Nanobody designs against a PilZ domain-containing protein

The surface that the nanobody (VHH) covered on this PilZ domain-containing protein was a patch of beta strands with aromatic and aliphatic side chains, bordered by a polar loop, a short helical turn and the acidic end of the chain. All binding outcomes here were computational estimates drawn from predicted structures, and neither the outcomes nor the structures were measured.

Target sequence: MPPSHQPERRSQPRPAVQKNAFILVGDNTGIPCIVRNIHSGGAELNVAAETELPVRFLLHVPSDGLAYRIVVCWRKSERVGVEFKSSEPWQE

Starting nanobody: QVQLVESGGGLVQAEGSLRLSCLVSGDTSGAYSMGWYRQAPGKQREFVARIYMDTYIRYADSVRGRFTISKDNSKKTLYLQMGSLQPEDTAVYYCRLGVRRAYWGQGTQVTVSS

Backbone model:
Amino acid sequence: MPPSHQPERRSQPRPAVQKNAFILVGDNTGIPCIVRNIHSGGAELNVAAETELPVRFLLHVPSDGLAYRIVVCWRKSERVGVEFKSSEPWQE
Amino acid sequence: QVQLVESGGGLVQAEGSLRLSCLVSGDTSGAYSMGWYRQAPGKQREFVARIYMDTYIRYADSVRGRFTISKDNSKKTLYLQMGSLQPEDTAVYYCRLGVRRAYWGQGTQVTVSS
């Protein structure tokens, strides 16, 4: 229960913002995904369950204006946990 | 081999509208992005609008609210609907497919008179 001394504070955190993103393969091919639960060191991605993924890939997140170099940490069907190794600005 | 052909450019009065088309030929299955760029006289080519995998659209600030990008996959055609045109929109408009190895069309001239 939230503290009684903060009646105007909401007891639930704001929902995580979901971001459209793309796993880049080759020069011009992408795999769509959704970025969830992003934090400074990594994120959870939603990707079609049948999609094969390499252990390392580039993830373009257009709303961030960045591409992240990714290492896959775990996968459970459509959910993929990743670690960000680096990021670079995305050139439009 | 991918080939892009723009059409629909022309002369239009300020506040007018114009629709550009880009016909795509060749194998584009899984293509990551398609978009429109423009180059005004004496300026560098600049980003106008881009669609990523049919799911995410971005616009340059200067055209947001006035231009709409769309595509018709059955016709293999990318569109740019341009409204509320102003003289500063005068440029050669180019269709682009891809990011790292980009394919470009020849361009189509859009001229907006006052």

Numbering runs sequentially along each chain, not by an antibody scheme, and every change was made in the binder. In the starting model, binder Y32 in CDR1 lay against target F22, L24, T29, H60 and W90. CDR2 covered target F22 and P62, CDR3 ran along target D27 and N28, and several binder side chains surrounded the target's terminal E92.

The first design made the change R96->K at the base of CDR3 and ranked higher than the start. The arginine had only grazed target E92, whereas the lysine formed a salt bridge with it. Binder S33 gained a hydrogen bond to E92, and binder R50 and V99 settled against it, while binder F47 and R58 let go of it. Both residues are positive, so the compact lysine tip probably fitted this crowded site better than the broad guanidinium. This became the best design so far.

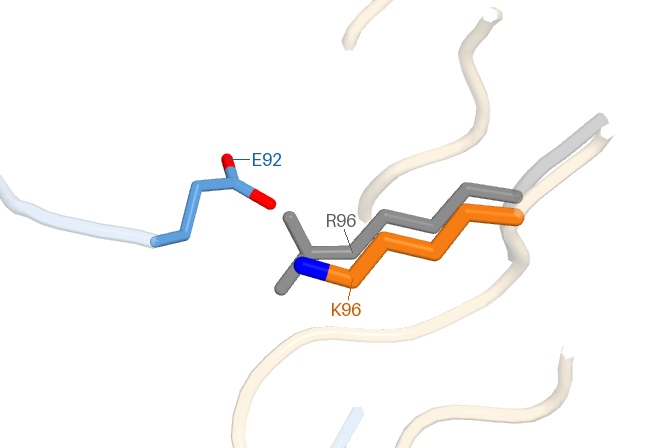
R96->K beside target E92, with the old side chain in gray, the new one in orange and target residues in blue. Dashes in these pictures mark polar contacts in a single prediction; the description keeps to bonds found in a majority of the models.

With G30->L and Y32->D in CDR1, computed binding went down sharply. The complex could not be modelled with confidence, leaving only the old contacts to interpret. Binder G30 had brushed the target loop, while Y32 had covered the strands and hydrogen-bonded to target H60. A short, charged aspartate is a poor substitute on a largely nonpolar patch, though the leucine may also have crowded the loop. Neither change was kept.

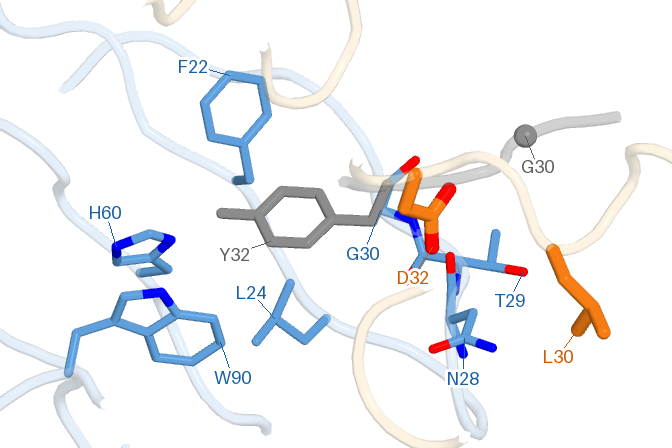
G30->L and Y32->D laid onto the earlier design's pose, with target F22, L24, N28, T29, G30, H60 and W90.

Y56->F in CDR2 was expected to give a weaker binder. The tyrosine had rested on target N20, F22, P62 and S63 and made a hydrogen bond to the S63 backbone. Phenylalanine lost that bond and touched only P62 and S63, suggesting that the hydroxyl helped seat the ring at this polar edge. Y56 stayed.

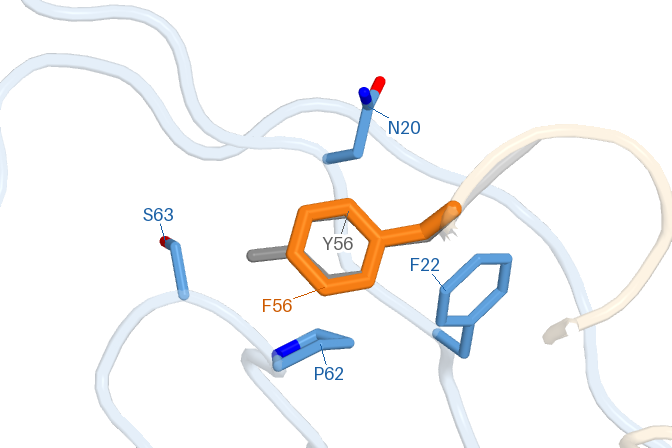
Y56->F near target N20, F22, P62 and S63.

A design combining G30->S in CDR1 with D54->N in CDR2 ranked higher. Like the glycine, the serine barely reached target N28, T29 and G30, and neither residue at binder position 54 held a steady contact. The contacts therefore did not explain the gain, although a less flexible CDR1 or the removal of a negative charge might have helped. Both changes joined K96 in the best design so far.

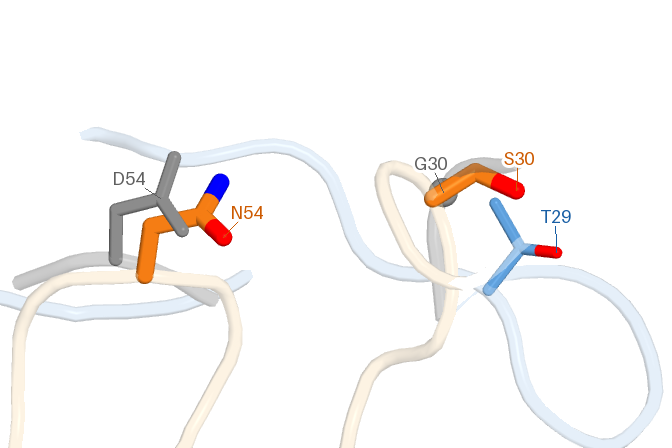
G30->S and D54->N, shown with target T29.

Y52->H in CDR2, together with G98->L in CDR3, was predicted to destabilize the complex severely, and no reliable pose emerged. Binder Y52 had spanned target F22, H60, P62 and E92, with hydrogen bonds to W90 and E92, a reach that histidine probably could not match. Binder G98 had sat just within range of target N28 and E92, where a leucine may have been too bulky. Either change could have been responsible, and both were dropped.

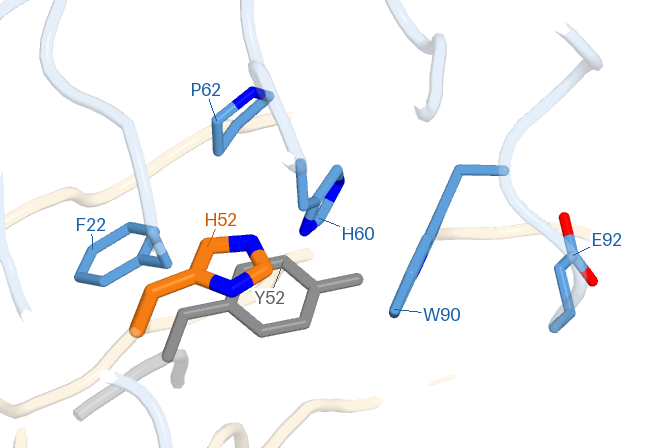
Y52->H among target F22, H60, P62, W90 and E92.

The next design carried S33->K in CDR1 and V99->F in CDR3, and it ranked far lower. The serine's hydrogen bond to target E92 gave way to a bond from the lysine's backbone to target N28. The phenylalanine spread over target L24, G26, D27, N28 and W90 but left E92, which the valine had touched, and binder Y52 also lost its bond to E92. Extra contact with the loop apparently did not make up for a looser hold on the glutamate. The pair was discarded.

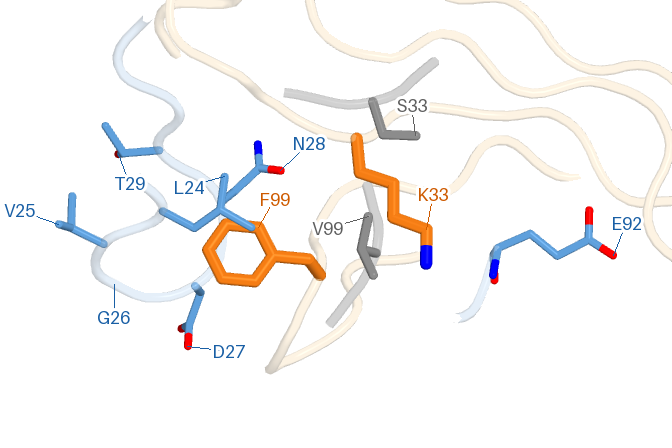
S33->K and V99->F with target L24, V25, G26, D27, N28, T29 and E92.

Computed binding also fell steeply with R50->K and Y56->L, both in CDR2. Lysine preserved the salt bridge to target E92 but not the arginine's packing against it, and leucine still touched target F22 and P62. Nearby, binder K96 lost its salt bridge to E92, and binder S33 and V99 lost their contacts with it. These conservative-looking swaps may have unsettled the arrangement around the glutamate, but their effects could not be separated. Neither was retained.

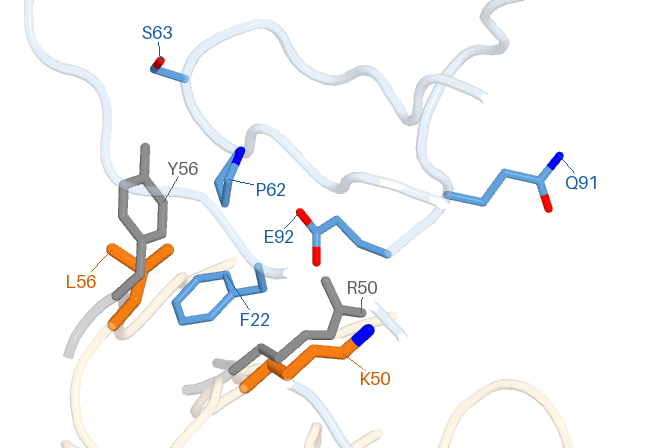
R50->K and Y56->L near target F22, P62, S63, Q91 and E92.

Changing Y32->K in CDR1 and Y56->N in CDR2 gave a design expected to be a much weaker binder. Its placement on the target was uncertain. Both tyrosines had leaned on target F22, with Y32 also covering L24, H60 and W90, and Y56 covering P62. A charged chain and a small amide would plausibly have left this nonpolar surface poorly covered, and the tyrosines were kept.

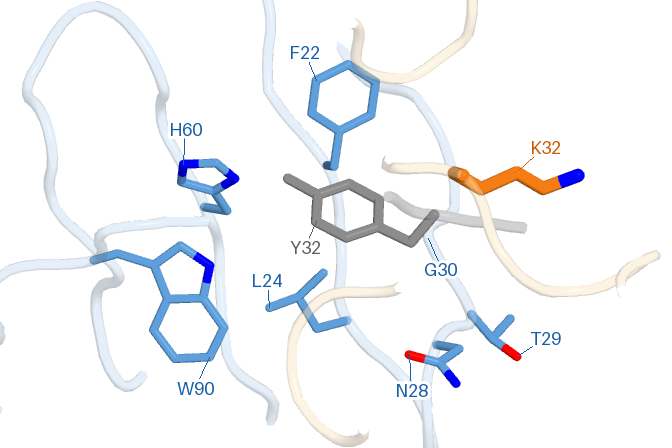
Y32->K with target F22, L24, N28, T29, G30, H60 and W90.

The CDR1 pair S30->L and Y32->T ranked far lower, again without a trustworthy pose. The serine had only skimmed the target loop, so the more obvious loss was the tyrosine, since threonine is too short to span target F22, L24 and H60. Leucine at binder position 30 was never tested alone, however, and may have contributed. Both changes were set aside.

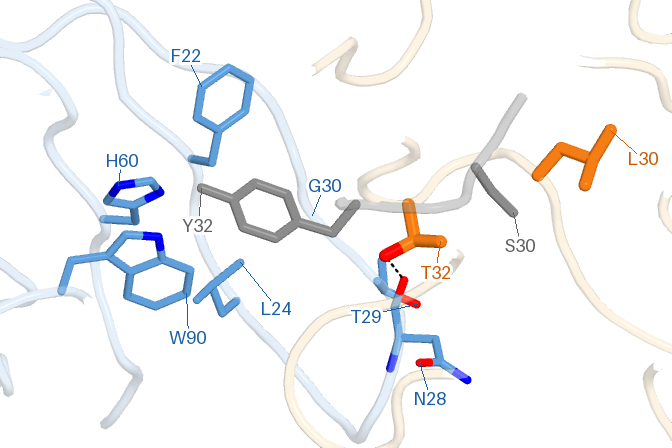
S30->L and Y32->T beside target F22, L24, N28, T29, G30, H60 and W90.

The reversal K96->R in CDR3 was predicted to destabilize the complex greatly. The salt bridge with target E92 shrank to a glancing contact, and binder S33 and V99 lost hold of that residue, although framework Y37 and F47 moved against it. This single change agreed with the first design in suggesting that the position of the charge mattered as well as its sign. K96 remained.

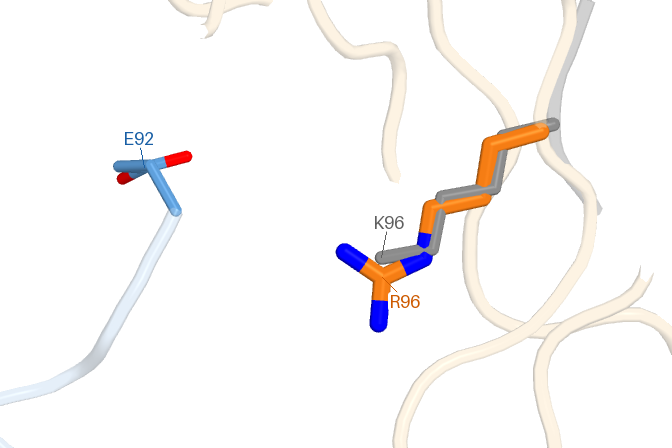
K96->R next to target E92.

With M53->T in CDR2 and A102->P in CDR3, computed binding went up. The methionine had lain on target F22 and G30, whereas threonine only brushed F22 and P32. Proline came just within reach of target N28, where alanine had made no steady contact. Elsewhere, binder N54 gained a hydrogen bond to target N20, binder Y37 gained one to the E92 backbone, and binder Y32 packed on N28. Contacts were lost between binder Y32 and target W90, binder S33 and target E92, and binder Y52 and target H60. The smaller threonine may have let CDR2 resettle, or proline may have stiffened CDR3. Both changes entered the best design so far.

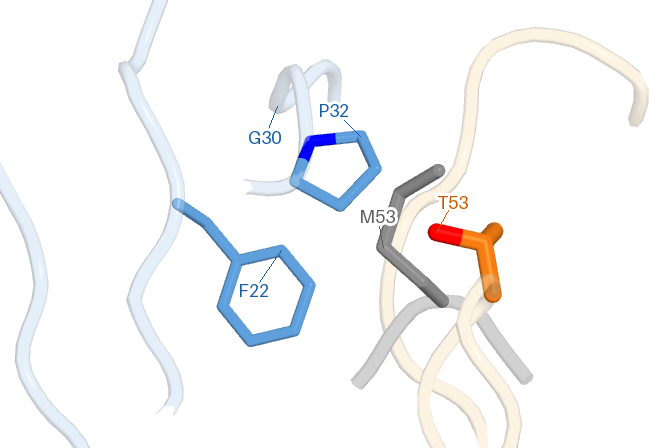
M53->T near target F22, G30 and P32.

I57->L in CDR2 left the ranking about the same. Neither side chain made steady contact with the target, so exchanging similar hydrophobic residues probably altered little at the interface. I57 was retained.

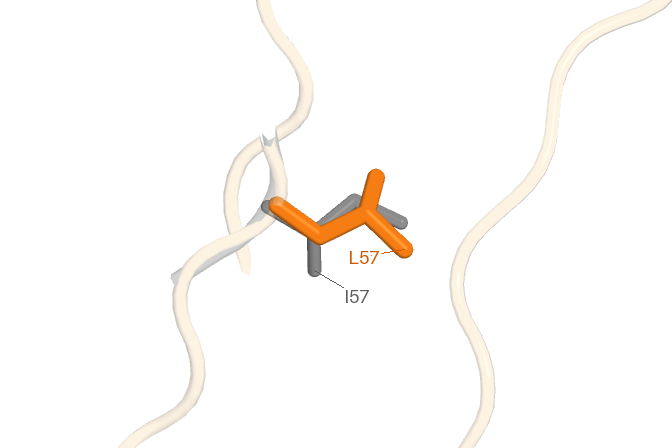
I57->L, with no target residue close enough to be drawn.

A design with Y52->H and N54->S in CDR2 was expected to bind far more weakly, and its pose could not be established. The tyrosine had linked target F22 and P62 to E92, while the asparagine had bonded to target N20 and rested on F22 and P32. Both replacements were shorter and may have fallen short of those partners. Neither was carried forward.

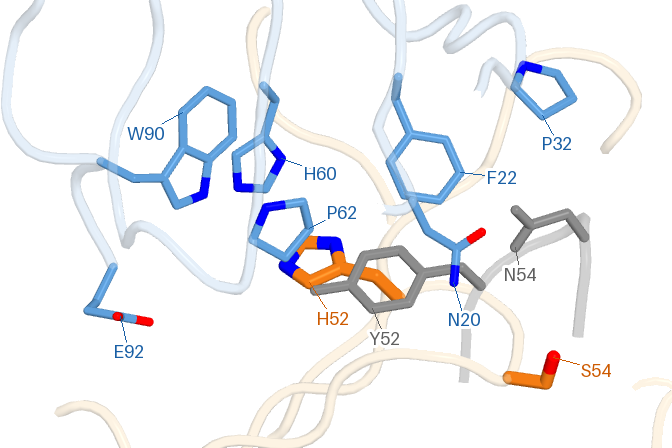
Y52->H and N54->S with target N20, F22, P32, H60, P62, W90 and E92.

Y32->F in CDR1 with R101->K in CDR3 ranked much lower. Phenylalanine kept most of the tyrosine's packing and reached target W90, but lost both its contact and its hydrogen bond with target H60. Binder Y52 bonded to H60 instead, giving up its bond to E92, and binder Y37 lost its bond to the E92 backbone. The lysine kept the arginine's contacts and added a salt bridge to target D27. The missing hydroxyl was thus the likelier cause, though it was not isolated. Both changes were rejected.

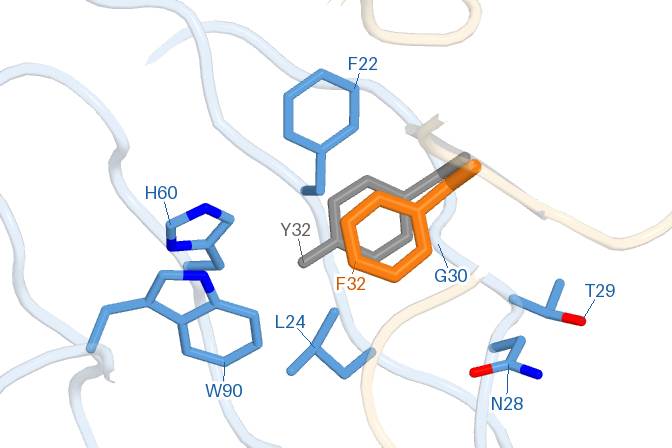
Y32->F against target F22, L24, N28, T29, G30, H60 and W90.

R50->N in CDR2 sent computed binding sharply down. Arginine had packed against target E92 and formed a salt bridge with it, while the short, neutral asparagine made no steady contact. Binder N54 also came away from target N20, F22 and P32. The site appeared to need a long, positive side chain, and R50 stayed.

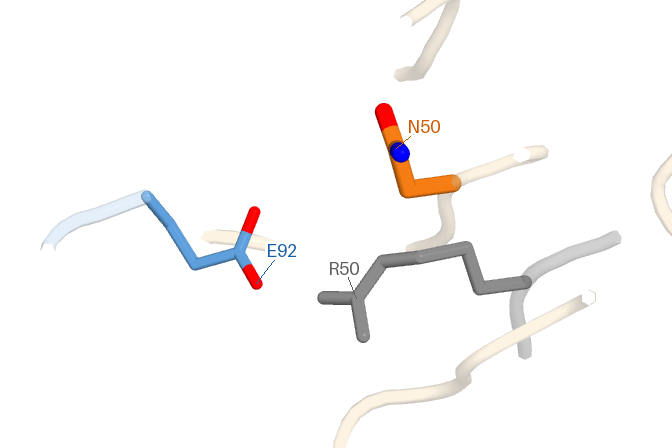
R50->N beside target E92.

The single change Y32->M in CDR1 was predicted to destabilize the complex substantially. Methionine touched the same target residues and kept the backbone bond to target N28, but lost the hydrogen bond to target H60. As in the phenylalanine design, binder Y52 switched its bond from target E92 to H60, and binder Y37 released the E92 backbone. This suggested that Y32, by satisfying H60, left Y52 free to hold the glutamate. Y32 was kept.

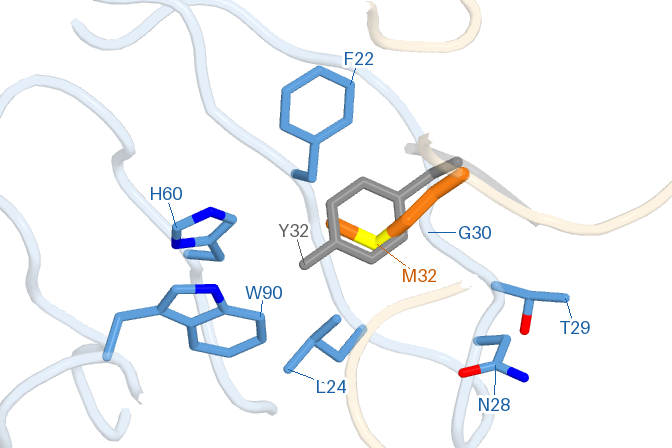
Y32->M against target F22, L24, N28, T29, G30, H60 and W90.

R58->S in CDR2 gave a design that ranked far lower. The arginine had rested on target P62, which serine did not reach. Binder Y37 and N54 lost their bonds to the target E92 backbone and N20, although binder S33 regained its bond to E92. The long side chain may have braced this edge of the interface, and it was retained.

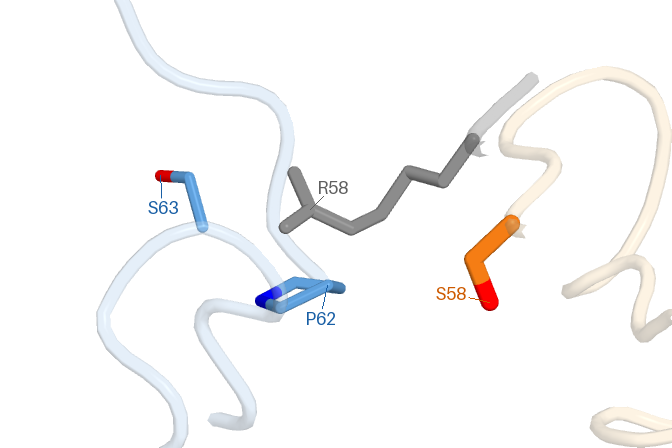
R58->S near target P62 and S63.

Pairing Y52->S in CDR2 with R100->L in CDR3 was expected to produce a much weaker binder, with no dependable pose. Serine could hardly replace a ring spanning target F22, P62 and E92. Binder R100 had lain on target D27 and W90 and made backbone bonds to D27 and N28. Leucine could in principle keep those bonds, but it removed a positive charge beside an aspartate. The two effects were not separable, and neither change was kept.

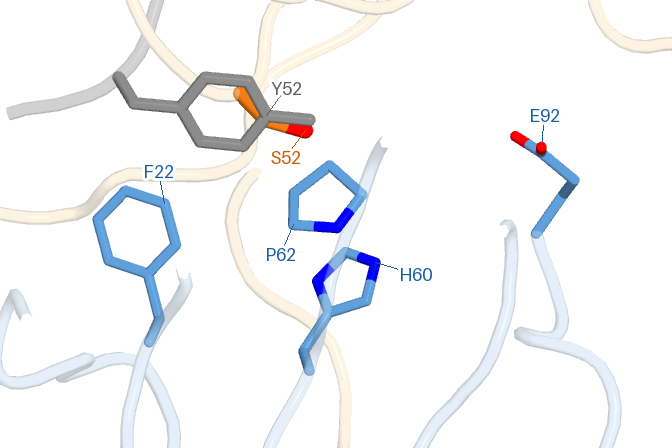
Y52->S with target F22, H60, P62 and E92.

The best design overall was the one that added M53->T and A102->P to R96->K, G30->S and D54->N. It ranked far higher than the start, and its interface was predicted with confidence. In its final model, binder S30 also made backbone hydrogen bonding contact with target T29.

Final nanobody: QVQLVESGGGLVQAEGSLRLSCLVSGDTSSAYSMGWYRQAPGKQREFVARIYTNTYIRYADSVRGRFTISKDNSKKTLYLQMGSLQPEDTAVYYCKLGVRRPYWGQGTQVTVSS

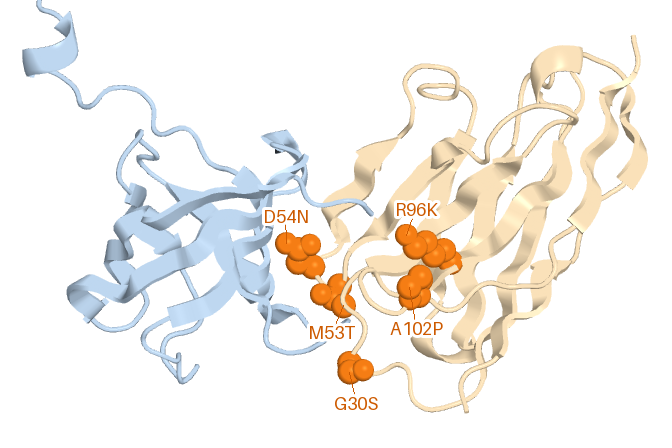
The whole final complex, with the target in pale blue, the binder in pale orange and side chains that differ from the start as orange spheres.

The predictions favored tyrosine at binder position 32, combining a ring over target F22 and L24 with a hydrogen bond to H60. Around target E92 they favored arginine at binder position 50 and specifically lysine at 96, supported by binder Y37 and Y52, although Y52 was only ever changed alongside another residue. At the edge formed by target N20 and P62, they favored binder Y56 with its hydroxyl and the long R58.

Binder residues 99 to 101 held target D27 and N28 largely through backbone bonds. Small polar residues at binder positions 30, 53 and 54 and proline at 102 were favored as parts of pairs, while position 57 tolerated a similar residue. The predictions argued against shrinking the interface tyrosines or removing their hydroxyls, shortening R50 or R58, and gaining contacts on the target loop at the expense of those around E92.